The target is the theta subunit of DNA polymerase III. Its binding site is largely helical, with flanking loops, and mixes aromatic and aliphatic side chains with charged ones.

Target sequence: MGYNLAELPYEEMEKVNVDLAASGVAFRERYNMPVIPDEIEQQQPAHLRTYFRERVSYYREMSRQFSTLPYDPNSK

The binder is a nanobody, numbered sequentially along its chain, and starts as: QVQLQESGGGLVQPGGSLRLSCAASGFIAIPMRESWVRQAPGEGREWVSSIYIIFGLIYYDDSVKGRFTIARDNVKNTLYLLMDSLKSDDTAVYYCTTLYFNVNTGGHELVWGQGTQVTVSS

Backbone model:
């Protein structure tokens, strides 16, 4: 799930991509969607796999606060 | 689906200031990154600034550092770009764009606003 709107240095873009992958793992888990975290980890650059695991833990904890509803309660 | 609407553009003199707003509405998304991007006539799109909401990190293009400030009001779900010391080179259509996690699809999606014109002219 990559995108490129900014001219960030390559190292910053790598971390952004790893972070998005980590959030995808945690958020899919939160909403009971299929995900295999070990497979996603293996897709990350090897030097960023520890960072990936730390971010997965961060997003898992953060996602505990999310509503289980699939829509914005403030939307019309 | 998330919808973005910019406002606050206008005509301003060199050295002047403007505040752009980007109001987000629609389906609940988990915003990951919110950005301002601009496009001058006849040019490609140029990234201006981003806020990575999840990390609390803020980045600016070198051409706007010290002059522009990105900020977010989490209660109003609104992104701002405070522009000071404006120059003619800042003339462009300014777009906000948001990368968010879509809770219905399980994926990250990018959405763009319609843009607001900023014209810096003496």
């Amino acid at each position: 799930m990559g995108y490129n709107l900014a001219e960030l240095p390559y190292e910053e873009m790598e971390k952004v991509n790893v972070d998005l992958a980590a959030s995808g793992v945690a958020f899919r888990e939160r909403y009971n969607m299929p995900v295999i975290p070990d497979e996603i980890e293996q897709q990350q650059p090897a030097h960023l796999r520890t960072y990936f695991r730390e971010r997965v833990s961060y997003y898992r904890e953060m996602s505990r606060q999310f509503s289980t509803l699939p829509y914005d309660p403030n939307s019309k | 689906q998330v919808q973005l609407q910019e406002s606050g553009g206008g005509l301003v003199q060199p050295g002047g200031s403007l505040r752009l707003s980007c109001a987000a509405s629609g389906f609940i998304a988990i915003p990951m990154r919110e950005s301002w991007v601009r496009q001058a006539p006849g040019e490609g799109r140029e990234w201006v600034s981003s806020i990575y909401i999840i990390f609390g990190l803020i980045y600016y293009d070198d051409s706007v550092k010290g002059r522009f400030t990105i900020a977010r009001d989490n209660v109003k779900n609104t992104l701002y770009l405070l522009m000071d010391s404006l120059k003619s080179d800042d003339t462009a259509v300014y777009y906000c764009t948001t990368l968010y996690f879509n809770v219905n699809t399980g994926g990250h999606e990018l959405v763009w606003g319609q843009g607001t014109q900023v014209t810096v002219s003496s």

All structures and binding effects here are computed rather than measured. Each step makes substitutions in the best design so far, called the reference, and is compared with it.

## Step 1: CDR1 and CDR3

Are F27L, I30D, F101W and H108Y together favourable or unfavourable for binding? Unfavourable, the prediction says. In the reference, binder F27 rests on target Y71, I30 and F101 share target F27, and H108 hydrogen-bonds to target S23. The variant cannot be placed reliably, so the cause is unclear, though aspartate may suit the aromatic surroundings of I30 poorly.

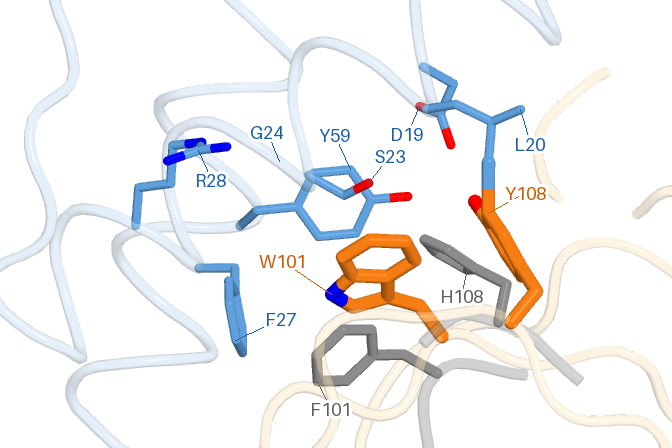
F101W and H108Y near target L20, S23 and F27, with old side chains gray, new ones orange and target residues blue. In every panel, a dashed line is a polar contact in that particular model; only those that persist from model to model count as bonds in the text.

## Step 2: Position 55

Is F55L likely to reinforce the interaction? Yes, a large gain is predicted, and this variant becomes the reference. Phenylalanine and leucine both lie against target D19 from this CDR2 position, so the contacts do not explain the difference.

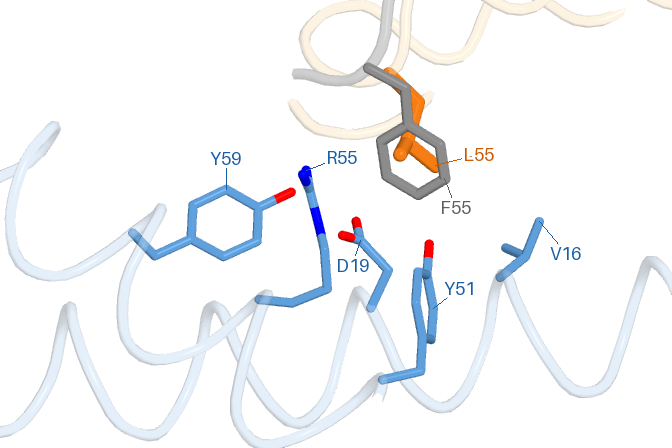
F55L beside target V16, D19 and R55.

## Step 3: Position 101

What is F101Q likely to do to binding? Likely diminish it sharply, so F101 stays. This CDR3 ring packs against target F27 and R28, whereas the glutamine variant has no dependable pose. A flexible polar amide probably cannot replace that broad nonpolar face.

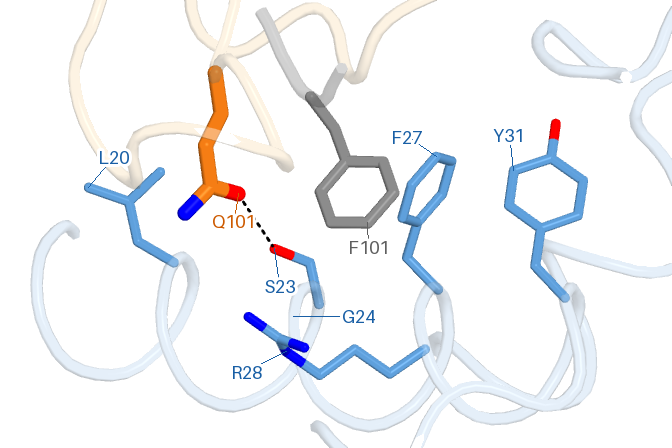
F101Q near target G24, F27 and R28.

## Step 4: A CDR2 pair

Is binding lost or gained with Y52D and L55I? Predicted binding falls steeply, and neither is kept. Binder Y52 covers target V16, while aspartate finds no lasting partner. Isoleucine gives up packing on target D19 and only brushes target R55 and Y58. Either loss could matter.

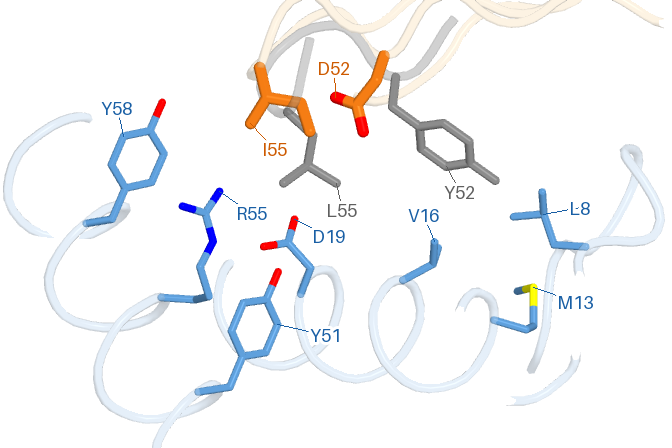
Y52D and L55I near target V16, D19, R55 and Y58.

## Step 5: All three loops

Are F27N, Y52N, L99F and F101I favourable or unfavourable as a set? Strongly unfavourable in the prediction, so the reference stands. The original residues all pack against the target, with L99 touching both target Y3 and L20. The variant's placement is uncertain, and no single substitution can be blamed.

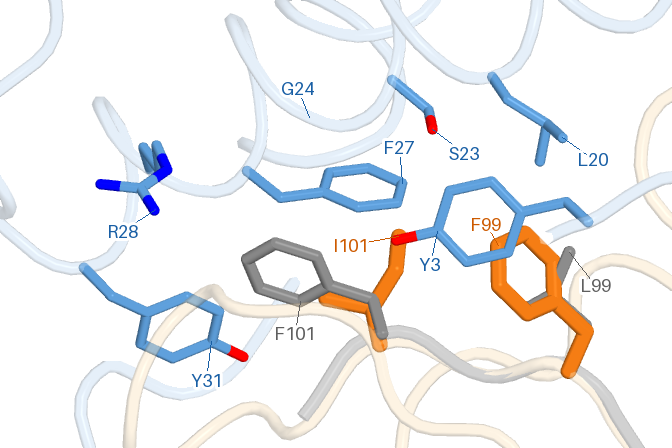
L99F and F101I laid onto the reference pose, near target Y3, L20, F27 and R28.

## Step 6: Position 33

Is the interaction likely to be reinforced by R33G? No, it is likely to be badly undermined, and R33 stays. This CDR1 arginine hydrogen-bonds to the backbone of target Y3 and leans on target L5. Glycine, lacking a side chain, keeps neither contact, and new packing elsewhere apparently fails to compensate.

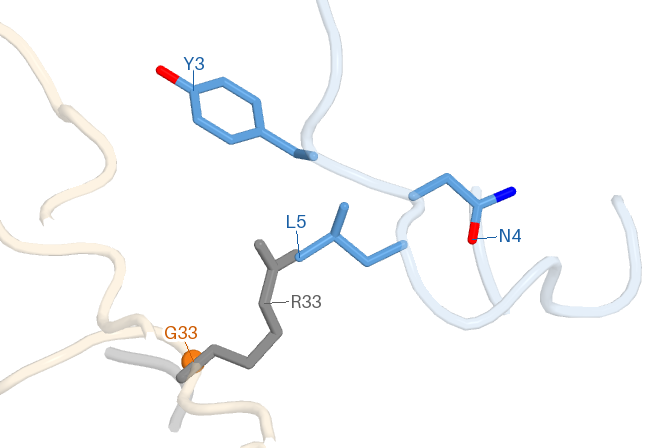
R33G beside target Y3, N4 and L5.

## Step 7: Across the loops

What are F27V, S35D, L55T and T97R likely to do to binding? Likely reduce it greatly, so all are discarded. Valine loses contact with target D72, and threonine at 55 merely grazes target D19. Binder D35 and R97 put charges near nonpolar target L5 without gaining a steady target partner, which may add to the cost.

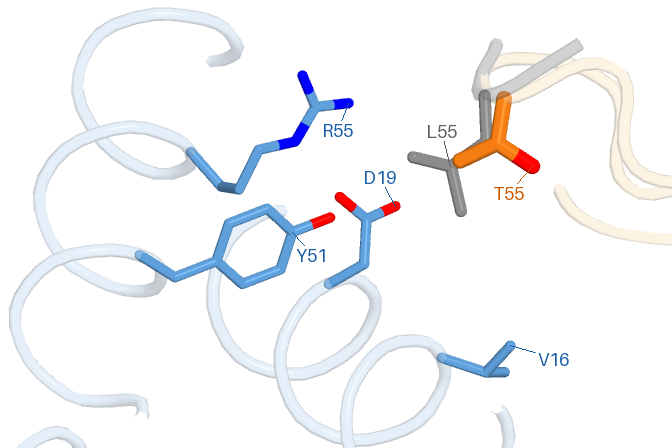
L55T near target D19 and R55.

## Step 8: Position 99

Is binding lost or preserved with L99F? It is predicted to decline, so L99 stays. This CDR3 leucine spans target Y3 and L20, but phenylalanine retains only L20. Both are hydrophobic, suggesting that shape matters here.

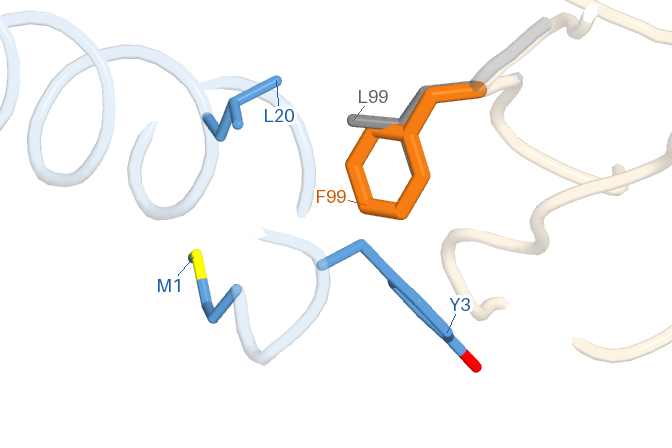
L99F beside target Y3 and L20.

## Step 9: CDR2 and CDR3

Is the combination Y59M, L99Y, N104Y and G107D favourable or unfavourable? It is computed to be unfavourable and is dropped. Binder D107 gains a salt bridge to target R28, and Y104 settles against target P70. However, M59 loses target E12, and Y99, like phenylalanine before it, loses target Y3. The lost packing may outweigh the additions.

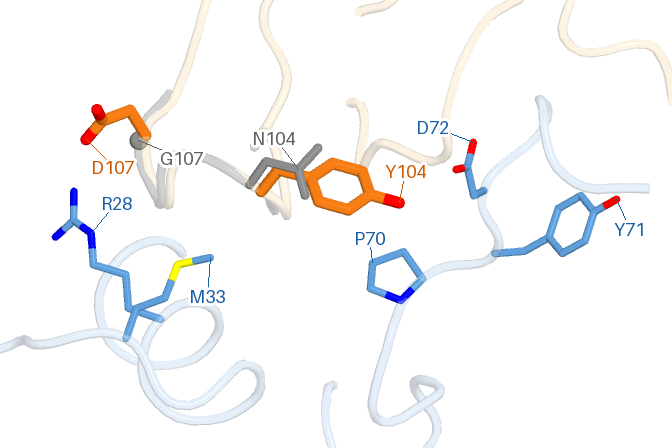
N104Y and G107D near target R28, M33 and P70.

## Step 10: Positions 28 and 110

Are I28G and L110T likely to reinforce the interaction? Yes, they likely do, and both enter the reference. In CDR1, glycine only skims target Y71, where isoleucine packs; position 110 in CDR3 has no stable target contact either way. The pose shifts, with binder Y59 hydrogen-bonding to target E12 and binder N77 reaching target K76. That repositioning may explain the gain, but neither substitution is tested alone.

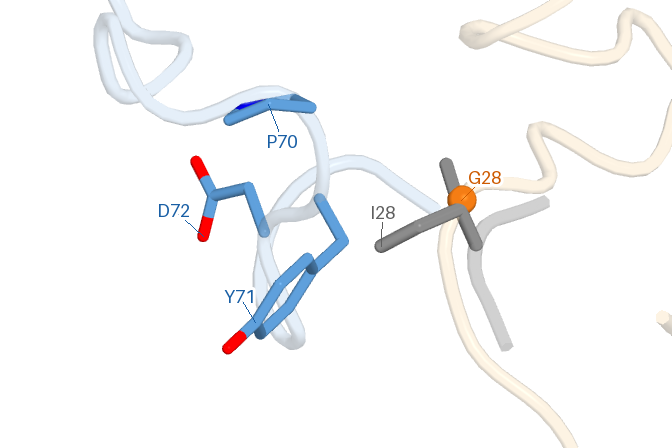
I28G beside target P70, Y71 and D72.

## Step 11: Position 32

What is M32L likely to do to binding? Likely weaken it severely, so M32 stays. This CDR1 methionine nestles among target L20, F27 and Y59, and leucine leaves the pose unresolved. A flexible, unbranched chain may fit where a branched one cannot.

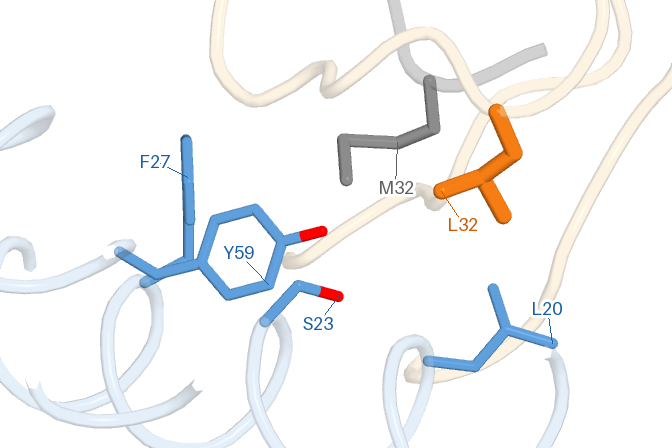
M32L among target L20, S23, F27 and Y59.

## Step 12: Position 55 again

Is binding lost or gained with L55N? The prediction is a decline, and the reference stands. Leucine lies against target D19, while asparagine only grazes target R55 in a shifted pose. The two are similar in size, so the loss of nonpolar surface may be responsible.

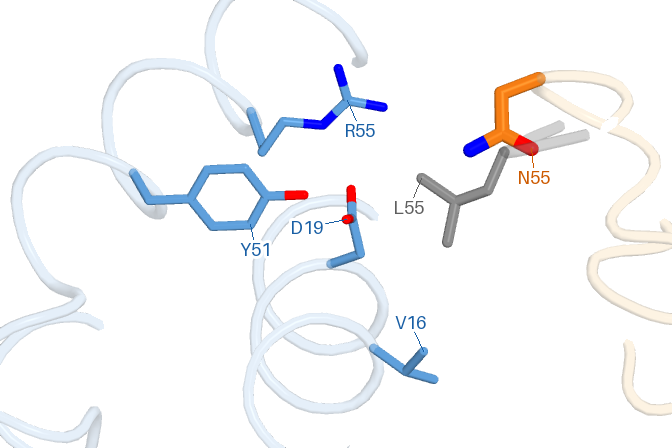
L55N near target V16, D19 and R55.

## Step 13: Four loop positions

Are P31I, I54F, L55Y and N104R jointly favourable or unfavourable? Favourable, as modelled, and all four join the reference. Binder Y55 keeps leucine's contact with target D19, extends across target E12, K15 and V16, and hydrogen-bonds to E12. F54 retains target Y59 and M62, loses target Y58 and adds a backbone hydrogen bond to target R55. Binder I31 and R104 make only glancing contact. Tyrosine's ring and hydroxyl plausibly suit this partly charged patch, but the credit belongs to the set.

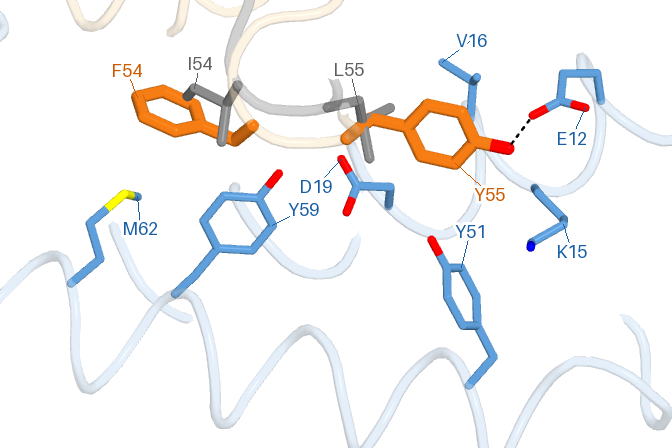
L55Y and I54F near target E12, K15, V16, D19, Y59 and M62.

## Step 14: CDR1 and CDR2

Is the interaction likely to be reinforced by I31V, F54L, L57I and Y59F? No, it is likely undermined, and none is kept. Binder L54 still touches target Y59 and M62 but lacks the backbone hydrogen bond. I57 and F59 both lose target L8, and F59 also loses target E7. These conservative changes seem collectively to loosen the fit of CDR2.

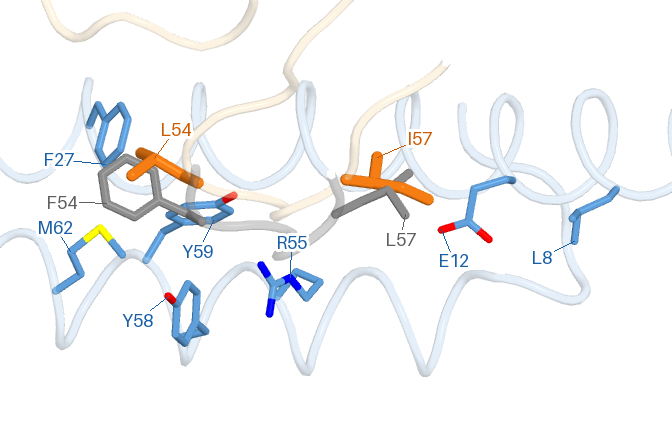
F54L and L57I near target L8, E12, R55, Y59 and M62.

## Step 15: Position 108

What is H108F likely to do to binding? Likely little or nothing, so the reference keeps H108. Both rings meet target L20 from CDR3. Phenylalanine exchanges the hydrogen bond to target S23 for packing against target G24, apparently an even trade.

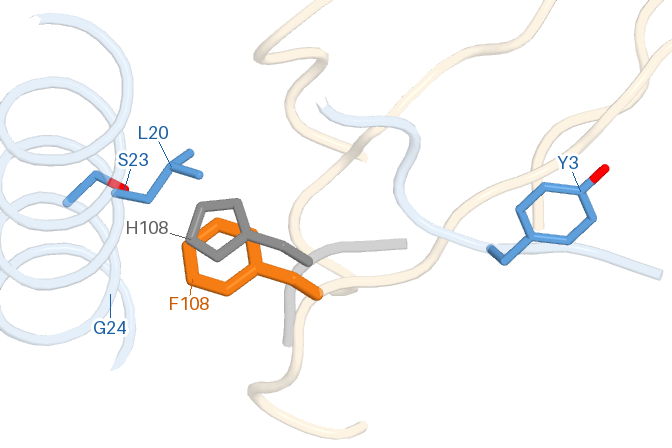
H108F beside target L20, S23 and G24.

## Step 16: Positions 33, 55, 99 and 101

Is binding lost or preserved with R33Y, Y55W, L99P and F101N? Predicted binding drops sharply, and the reference stands. The set replaces four well-connected residues, including R33, now salt-bridged to target E7, and F101, which covers target G24, F27 and R28. No trustworthy pose emerges, but the result agrees with the earlier single substitutions at 33 and 101.

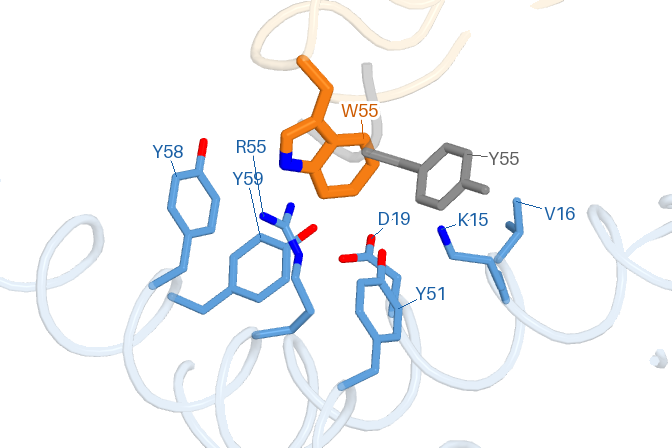
Y55W laid onto the reference pose, near target K15, V16 and D19.

## What the target wants

The best design is the one from step 13: QVQLQESGGGLVQPGGSLRLSCAASGFGAIIMRESWVRQAPGEGREWVSSIYIFYGLIYYDDSVKGRFTIARDNVKNTLYLLMDSLKSDDTAVYYCTTLYFNVRTGGHETVWGQGTQVTVSS

It differs from the start by I28G, P31I, I54F, F55Y, N104R and L110T, and is predicted to bind far better, with a confidently modelled interface.

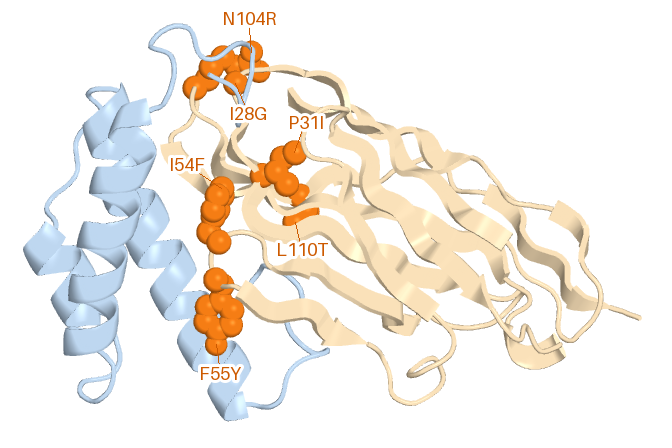
The final complex, with the target pale blue, the binder pale orange and side chains that differ from the start as orange spheres.

The predictions favour a hydrophobic centre around target L20 and F27, formed by a flexible methionine at binder position 32, leucine at 99 and phenylalanine at 101. Beside it, position 108 accepts histidine or phenylalanine. They also favour arginine at 33, which reaches target E7 and the backbone of target Y3.

In CDR2, the preferred combination is Y52, F54, Y55, L57 and Y59, which mixes packing with hydrogen bonds to target E7, E12 and R55. Position 55 follows no simple size rule: leucine outranks phenylalanine and asparagine, while tyrosine succeeds as part of a group.

The predictions argue against branching at 32, stripping the side chain from 33, or placing aromatic rings at 99 or polar amides at 101. Added charges appear to be a poor exchange for established packing, even when one forms a salt bridge.